An aspartate on a helix, beside a β-strand that ends in a pair of arginines, marks the site considered here on an uncharacterized protein from the glnII region of Streptomyces viridochromogenes. The binder is a 118-residue nanobody. Every structure and every effect on binding described below is computed, not measured.

Target sequence: MEIWINPACSKCRSAVQLLDAEGADYTVRRYLEDVPSEDEIRQVLDRLGLEPWDITRTQEAEAKELGVKEWARDASARDQWIKALAEHPKLIQRPIITADDGTAVVGRTDEAVRDALSR

Starting nanobody: EVQLVESGGGLVQPGRSLTLSCAASGFIEDFNTVGWYRQAPGKQRELVAAIFFGVPIYADSVKGRFTISRDNAKNSIYLQMNSLRPEDTALYYCAAKNKDRYLRDDYWGQGTQVTVSS

The predicted pose of the binder on its target:
């Protein structure tokens, strides 16, 4: 199990607290320090079963400066969104938990974190 | 290689305080996670408090009552436990861990018993 985390984020700390309480064996990726490539973002989107706009924090200043709310949410803009996440990793919604079966969830609730543990 | 030795456990009345200490034989600053875990009879080991990549984290049940600290010069980790409750009764373990995607190390102490009873 791998978790993409910002230690300053309360939802990330809540996820880690729950994983530790359940005795989970996980590794940490600090994605703001060890920035994912576009290919790694494509891979994690496939594991999530989501699109890049589903995991973009559109209320961030960088998202507003880029105007991401005006971007198409379809195949024509998909690479544009992925490039933006790679260049501006603060836009990536967190935490992202890759379960042992290779699927992933966005772990912002206890239910989502427990779901990842069951996989 | 790191050896961890806990001390400061004991029997105390509810509402009292204890300070747990953990002395390490190796450099605790080489670990990205250091902290305290506890196990009550018939329960799984759970997080109490840790310094996680330099940020203190706490179990919800201890927030506002417990404070974790680290002294790198003394190579030691401390847990200040205030306003103790019977449900805090457990065997308390010190741990030093690396949770890096490239390096996994877990070292544990033997534990020190804390019993909160009237």
């Amino acid at each position: 199990m791998e978790i993409w985390i910002n230690p300053a984020c309360s939802k990330c700390r809540s996820a880690v607290q729950l994983l530790d309480a359940e005795g989970a064996d996980y590794t940490v990726r600090r994605y703001l320090e060890d920035v994912p490539s576009e290919d790694e973002i494509r891979q994690v989107l496939d594991r999530l079963g989501l699109e890049p706009w589903d995991i973009t924090r559109t209320q961030e200043a960088e998202a507003k400066e880029l105007g991401v709310k005006e971007w198409a949410r379809d195949a024509s803009a998909r690479d544009q969104w992925i490039k933006a996440l790679a260049e501006h990793p603060k836009l990536i919604q967190r935490p992202i938990i890759t379960a042992d079966d290779g699927t992933a969830v966005v772990g912002r609730t206890d239910e989502a974190v427990r779901d990842a543990l069951s996989r | 290689e790191v050896q961890l030795v806990e001390s400061g456990g004991g029997l105390v009345q509810p509402g009292r305080s204890l300070t747990l200490s953990c002395a390490a034989s190796g450099f605790i600053e080489d670990f990205n996670t250091v902290g305290w875990y506890r196990q009550a009879p018939g329960k799984q080991r759970e997080l109490v408090a840790a310094i996680f990549f330099g940020v203190p984290i706490y179990a919800d049940s201890v927030k506002g009552r417990f404070t974790i600290s680290r002294d790198n010069a003394k190579n030691s980790i401390y847990l200040q436990m205030n306003s103790l409750r019977p449900e805090d009764t457990a065997l308390y373990y010190c741990a030093a861990k690396n949770k890096d995607r490239y390096l996994r190390d877990d070292y544990w102490g033997q534990g020190t018993q804390v019993t909160v009873s009237s």

Numbering is sequential along each chain and follows no antibody scheme. Each round modifies the parent sequence, meaning the best design so far, and is judged against it. The starting nanobody cannot be placed on the target with confidence.

Round 1 makes the CDR3 substitution R101T, and predicted binding is unchanged and still poor. Exchanging a long cationic side chain for a short polar one leaves the nanobody without a reliable placement, so there are no contacts to compare. The starting design remains the parent.

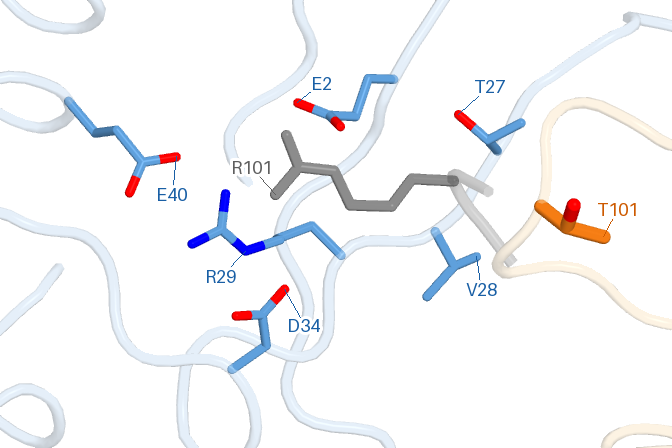
R101T near target Glu2, Thr27, Arg29 and Asp34, with the old side chain in gray, the new one in orange and target residues in blue. Dashes in these pictures mark polar contacts in a single prediction; the text goes by what most predictions agree on, which may be fewer bonds.

Round 2 combines I57M in CDR2 with D100E in CDR3, and predicted binding is stronger. A defined complex appears, in which binder Met57 lies against Arg13 and Gln17 on the target helix and binder Glu100 forms a salt bridge with Arg30 on the target strand. Both new side chains are longer, so extra reach may help, although this round cannot apportion the credit. Both are carried forward.

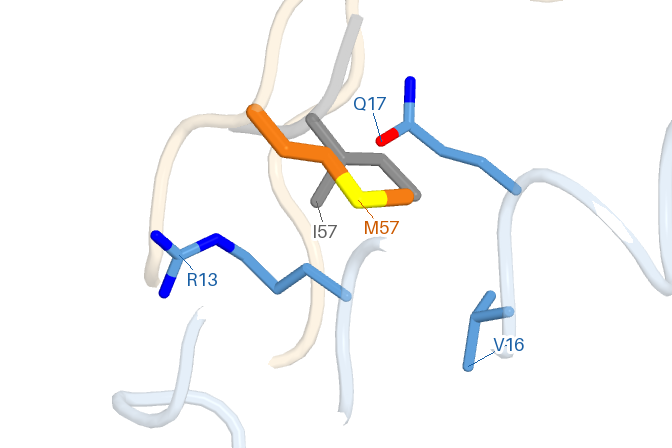
I57M beside target Arg13, Val16 and Gln17.

In round 3, F52I in CDR2 and K99R in CDR3 are together predicted to be highly advantageous. Binder Phe52 touches target Ile5, Pro7, Val16 and Val28, whereas the smaller Ile52 rests only on the helix, at Val16 and Gln17. Binder Arg99 keeps the lysine's contact with target Tyr26 and its backbone hydrogen bond to Val28, and adds a salt bridge with Asp25.

Elsewhere, binder Thr33 and Tyr37 gain hydrogen bonds to the helix aspartate, Asp20, the tyrosine bonding to its backbone. Binder Val55 and Arg101 lose their packing against target Pro7 and Arg29, respectively. The nanobody seems to settle more closely around Asp20, and both substitutions enter the parent sequence.

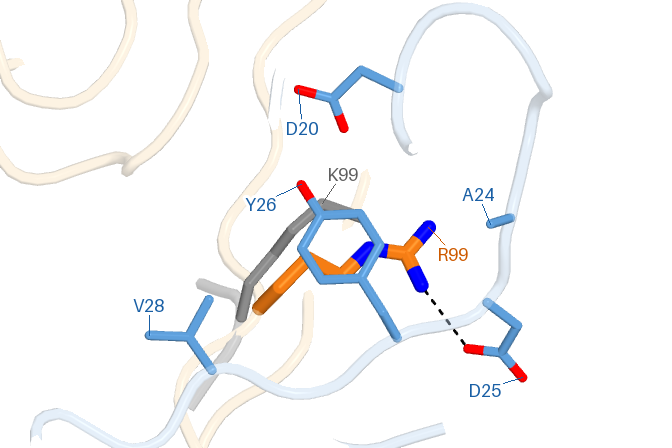
K99R with target Asp20, Asp25, Tyr26 and Val28.

Round 4 tests the CDR2 reversion M57I, and predicted binding is much weaker. Methionine spans target Arg13 and Gln17, while isoleucine reaches only Gln17. The hydrogen bonds from binder Tyr37 to target Asp20 and from the backbone of binder Tyr58 to target Gln17 also disappear, though CDR3 gains contacts on the strand. This single change suggests that a long, unbranched side chain fits the helix surface better than a β-branched one. Met57 stays.

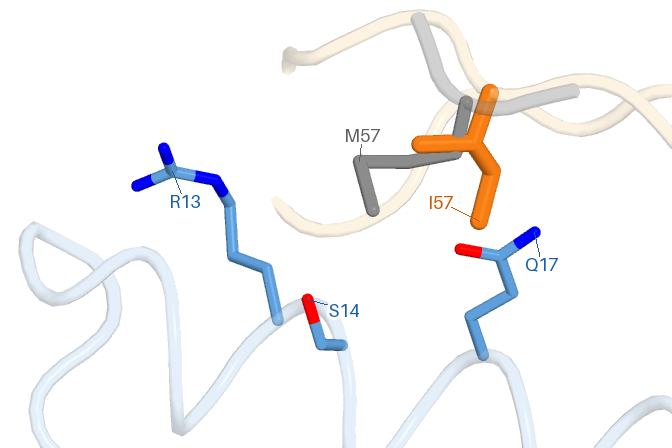
M57I next to target Arg13, Ser14 and Gln17.

Round 5 pairs R99K with Y102I in CDR3, a combination predicted to be severely damaging. Binder Lys99 retains the contacts with target Tyr26 and Val28, but both it and binder Arg104 lose their salt bridges to target Asp25. Binder Tyr102 only grazes target Asp34, and isoleucine there makes no lasting contact. Weaker charge pairing at Asp25 may contribute, but either substitution could be responsible. Neither is kept.

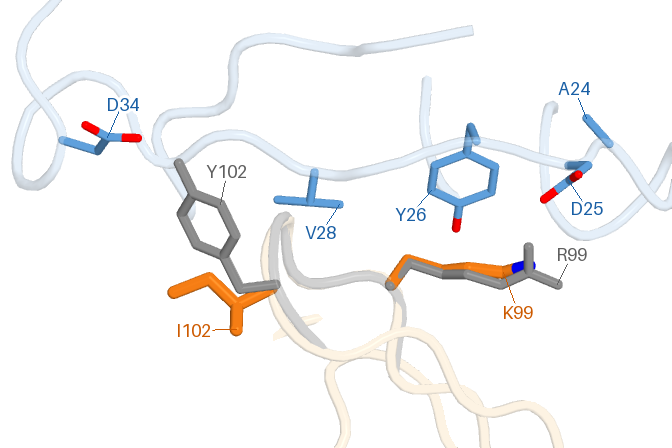
R99K and Y102I with target Asp25, Tyr26, Val28 and Asp34.

With V55E in CDR2 and R99W in CDR3, round 6 gives far weaker predicted binding. In the parent sequence, Val55 leans on target Arg13 and Arg99 pairs with target Asp25. The variant cannot be positioned reliably, so its contacts offer no explanation. Placing a glutamate near a target arginine is evidently not enough to sustain this combination, and the parent stands.

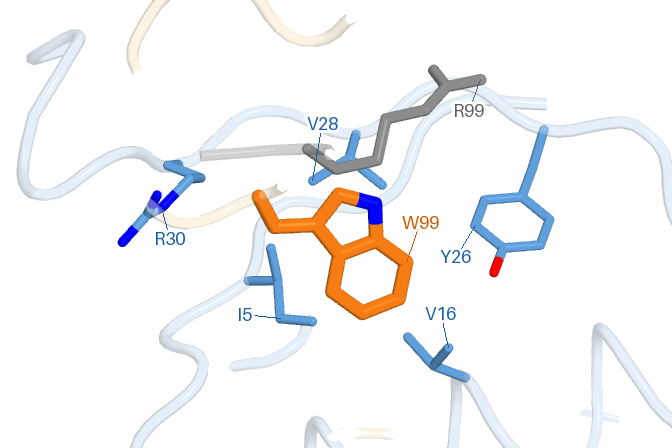
R99W near target Val16, Tyr26 and Val28, with the old binder laid onto the new pose.

Round 7 introduces I52F and V55I in CDR2, and the pair is predicted to be strongly damaging. Binder Phe52 again reaches target Ile5, Pro7 and Val28, and Ile55 adds target Pro7 and Ala8 to the valine's contact with Arg13. Meanwhile, binder Thr33 and Tyr37 lose their hold on target Asp20. The added bulk may shift the nanobody on the helix, at a cost that wider hydrophobic contact does not repay. Both substitutions are dropped.

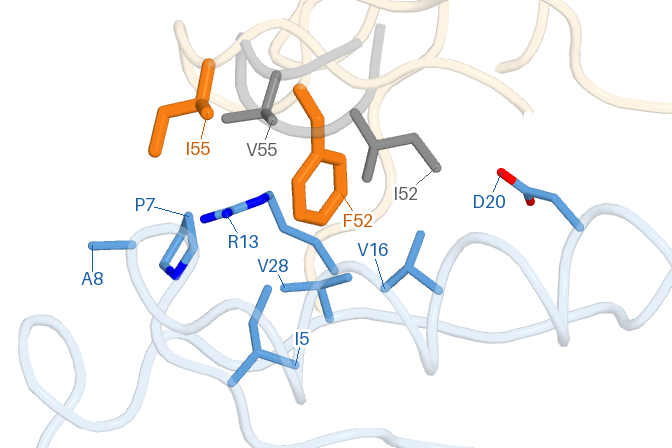
I52F and V55I among target Ile5, Pro7, Arg13, Val16 and Asp20.

Round 8 brings I52Y and R99N, which are predicted to be tolerated, leaving the design about level with its parent. Binder Tyr52 keeps the isoleucine's contacts with target Val16 and Gln17 and hydrogen-bonds to Asp20. Binder Thr33 lets go of that aspartate, while Tyr37 switches from its backbone to its side chain. Binder Asn99 gives up the salt bridge to target Asp25 but hydrogen-bonds to Tyr26 and preserves the backbone link to Val28. New polar contacts plausibly offset the lost ones, and the parent sequence is retained.

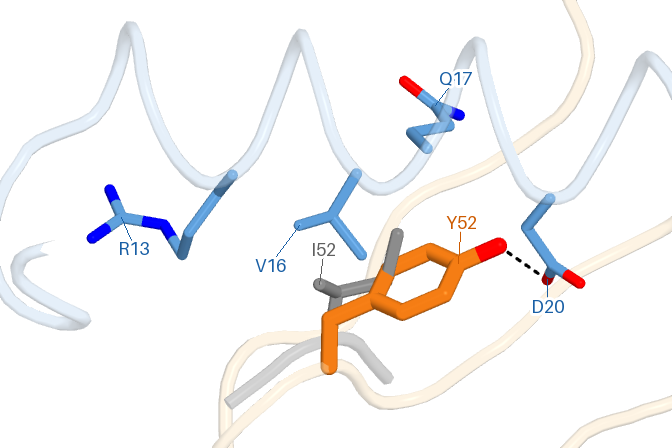
I52Y against target Arg13, Val16, Gln17 and Asp20.

In round 9, T33N in CDR1 accompanies I52M in CDR2, and predicted binding is much weaker. The parent's Thr33 bonds to target Asp20 and its Ile52 covers target Val16 and Gln17, but the variant has no dependable binding geometry. Changing two compact helix-facing residues at once may spoil the fit, though their separate effects are unknown. Neither change is adopted.

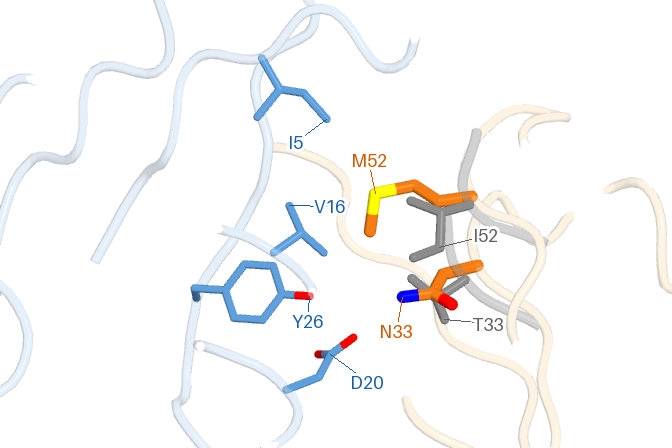
I52M and T33N near target Ile5, Val16, Asp20 and Tyr26, with the old binder laid onto the new pose.

The round 10 substitutions, I52N and M57T in CDR2, are predicted to be very damaging. The parent's Ile52 and Met57 together cover target Arg13, Val16 and Gln17, and with their replacements no convincing complex forms. Small polar side chains probably offer too little nonpolar surface to the valine and to the aliphatic stems of the arginine and glutamine. The parent is unchanged.

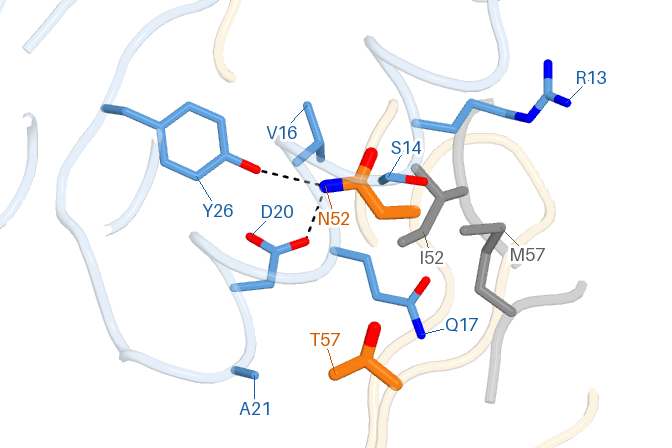
I52N and M57T along target Arg13, Val16, Gln17 and Asp20.

Round 11 applies K97G and R99K to CDR3, and predicted binding becomes far weaker. In the parent, Lys97 and Arg99 form salt bridges with target Asp20 and Asp25, respectively, while the variant's placement is uncertain. Glycine may loosen the loop, and lysine may be a poor stand-in for arginine, but the two effects cannot be separated. The pair is discarded.

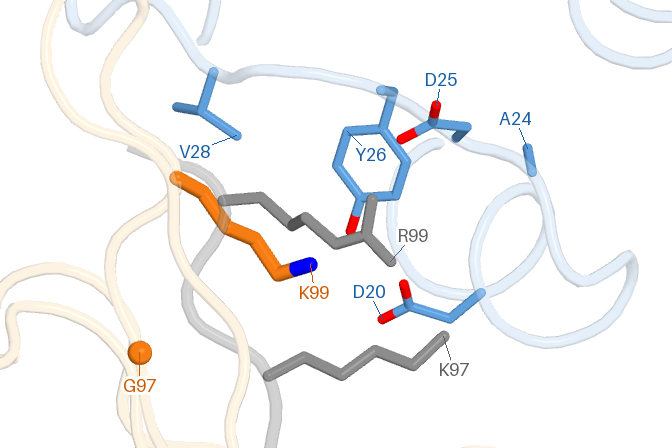
K97G and R99K with target Asp20, Asp25, Tyr26 and Val28.

Round 12 tries V55Y in CDR2 with E100W in CDR3, and predicted binding is weaker. Binder Tyr55 touches target Arg13, as the valine does. Binder Trp100 lies against target Val28 and Arg30 but cannot reproduce the glutamate's salt bridge. Binder Phe53 also loses contact with Arg30, and binder Arg99 loses its pairing with target Asp25. Aromatic bulk appears a poor exchange for charge pairing here, although neither substitution is tested alone. Val55 and Glu100 remain.

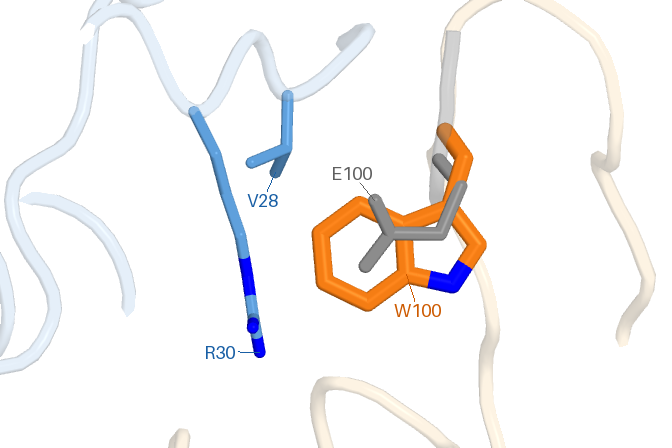
E100W beside target Val28 and Arg30.

Round 13 makes one CDR1 substitution, N32I, which is predicted to be slightly advantageous. The asparagine has no persistent partner, whereas isoleucine reaches Val28 on the target strand. This small hydrophobic contact seems to outweigh the loss of the hydrogen bond from binder Tyr37 to the backbone of target Asp20. Ile32 joins the parent sequence.

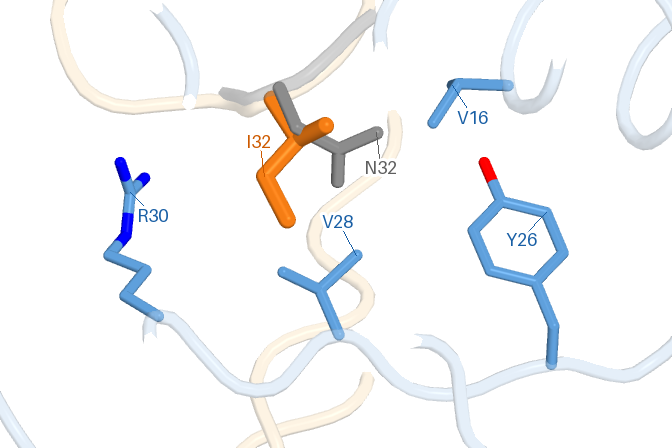
N32I with target Val16, Tyr26, Val28 and Arg30.

Round 14 repeats I52F and V55I on the new parent, and predicted binding is again much weaker. Binder Phe52 trades target Gln17 for Ile5, and Ile55 adds target Pro7. Binder Tyr37 gains a hydrogen bond to target Asp20, but binder Thr33 detaches from it, as in round 7. Thr33 also detaches in the tolerated round 8, where Tyr52 bonds to the aspartate itself, something phenylalanine has no hydroxyl to do. That difference may matter, though V55I could share the blame. The parent stays.

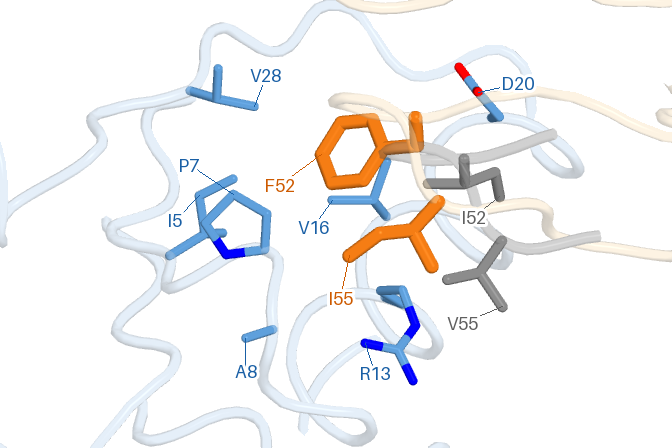
I52F and V55I near target Ile5, Pro7, Arg13, Val16 and Asp20.

In round 15, K97L in CDR3 makes predicted binding slightly stronger. The lysine's salt bridge to target Asp20 goes, and leucine only brushes that residue. However, binder framework residues close in on it, with Tyr37 regaining its hydrogen bond to the aspartate's backbone and Leu47 coming into contact. Binder Tyr102 also gains a hydrogen bond to target Asp34. The salt bridge thus appears dispensable, perhaps because it scarcely repays the cost of desolvating the lysine. Leu97 is carried forward.

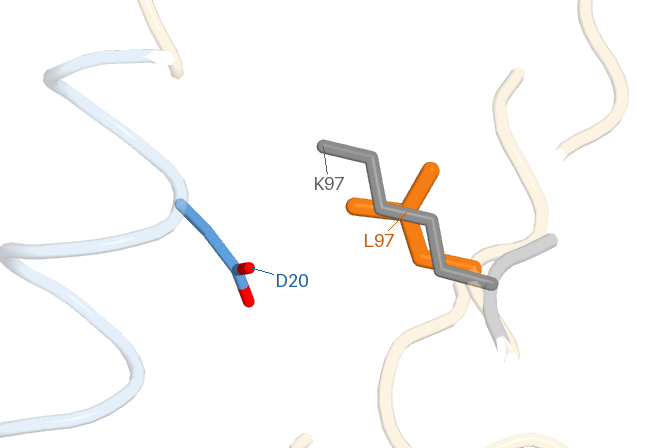
K97L next to target Asp20.

Round 16 alters CDR3 with R101Y and Y102H, and the result is predicted to be heavily damaging. Binder Arg101 forms salt bridges with target Glu2 and Asp34, lies along Thr27 and Arg29, and bonds backbone to backbone with Val28. Tyrosine keeps only the Thr27 contact, and binder His102 loses the hydrogen bond to target Asp34. Binder Ile32 also leaves target Val28. The arginine's network probably outweighs its closeness to the like charge of Arg29, although Y102H may add to the loss. Neither substitution is kept.

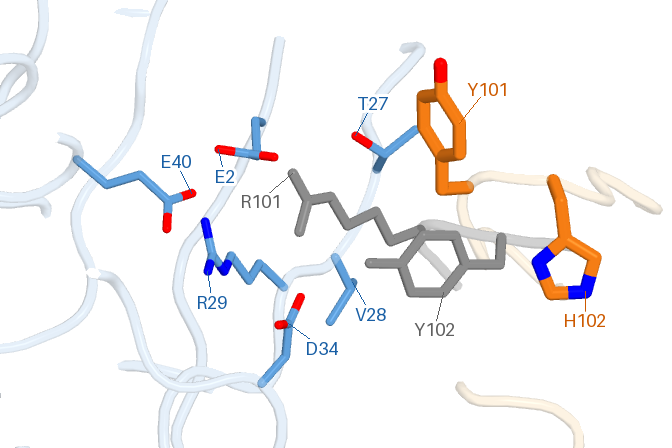
R101Y and Y102H with target Glu2, Thr27, Val28, Arg29 and Asp34.

The best design comes from round 15 and carries N32I, F52I, I57M, K97L, K99R and D100E. Its interface is modelled with confidence, and its predicted binding is far stronger than that of the start.

Final nanobody: EVQLVESGGGLVQPGRSLTLSCAASGFIEDFITVGWYRQAPGKQRELVAAIIFGVPMYADSVKGRFTISRDNAKNSIYLQMNSLRPEDTALYYCAALNRERYLRDDYWGQGTQVTVSS

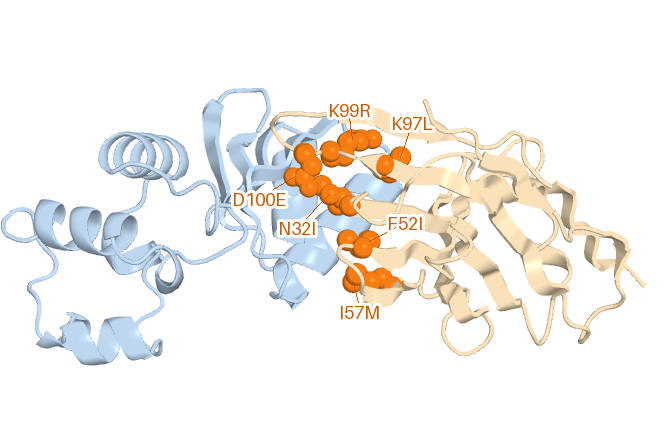
The whole final complex, with the target in pale blue, the binder in pale orange and side chains that differ from the start as orange spheres.

The predictions favor a binder that covers the target helix with well-fitted nonpolar side chains and meets the neighbouring strand with backbone hydrogen bonds and complementary charges. On the helix, target Arg13, Val16 and Gln17 suit a long, flexible methionine at binder position 57, the clearest single-residue preference, alongside compact Ile52 and Val55. Binder Phe53 bridges helix and strands. Target Asp20 is well served by hydrogen bonds from binder Thr33 and Tyr37, with leucine slightly preferred to lysine at position 97.

Along the strand, the models favor backbone bonds from binder positions 99 and 101 to target Val28, with a small benefit from hydrophobic Ile32. Binder Glu100 pairs with target Arg30, binder Arg101 with target Glu2 and Asp34, and binder Arg104 with target Asp25. Binder Arg99 ends up against target Tyr26 and bonded to the Ala24 backbone, and asparagine is tolerated there in company with Tyr52.

The predictions disfavor isoleucine at binder position 57. On the evidence of paired substitutions, they also argue against Phe52 with Ile55, small polar residues at 52 and 57, lysine at 99, and aromatic replacements for the charged residues at 99 to 101.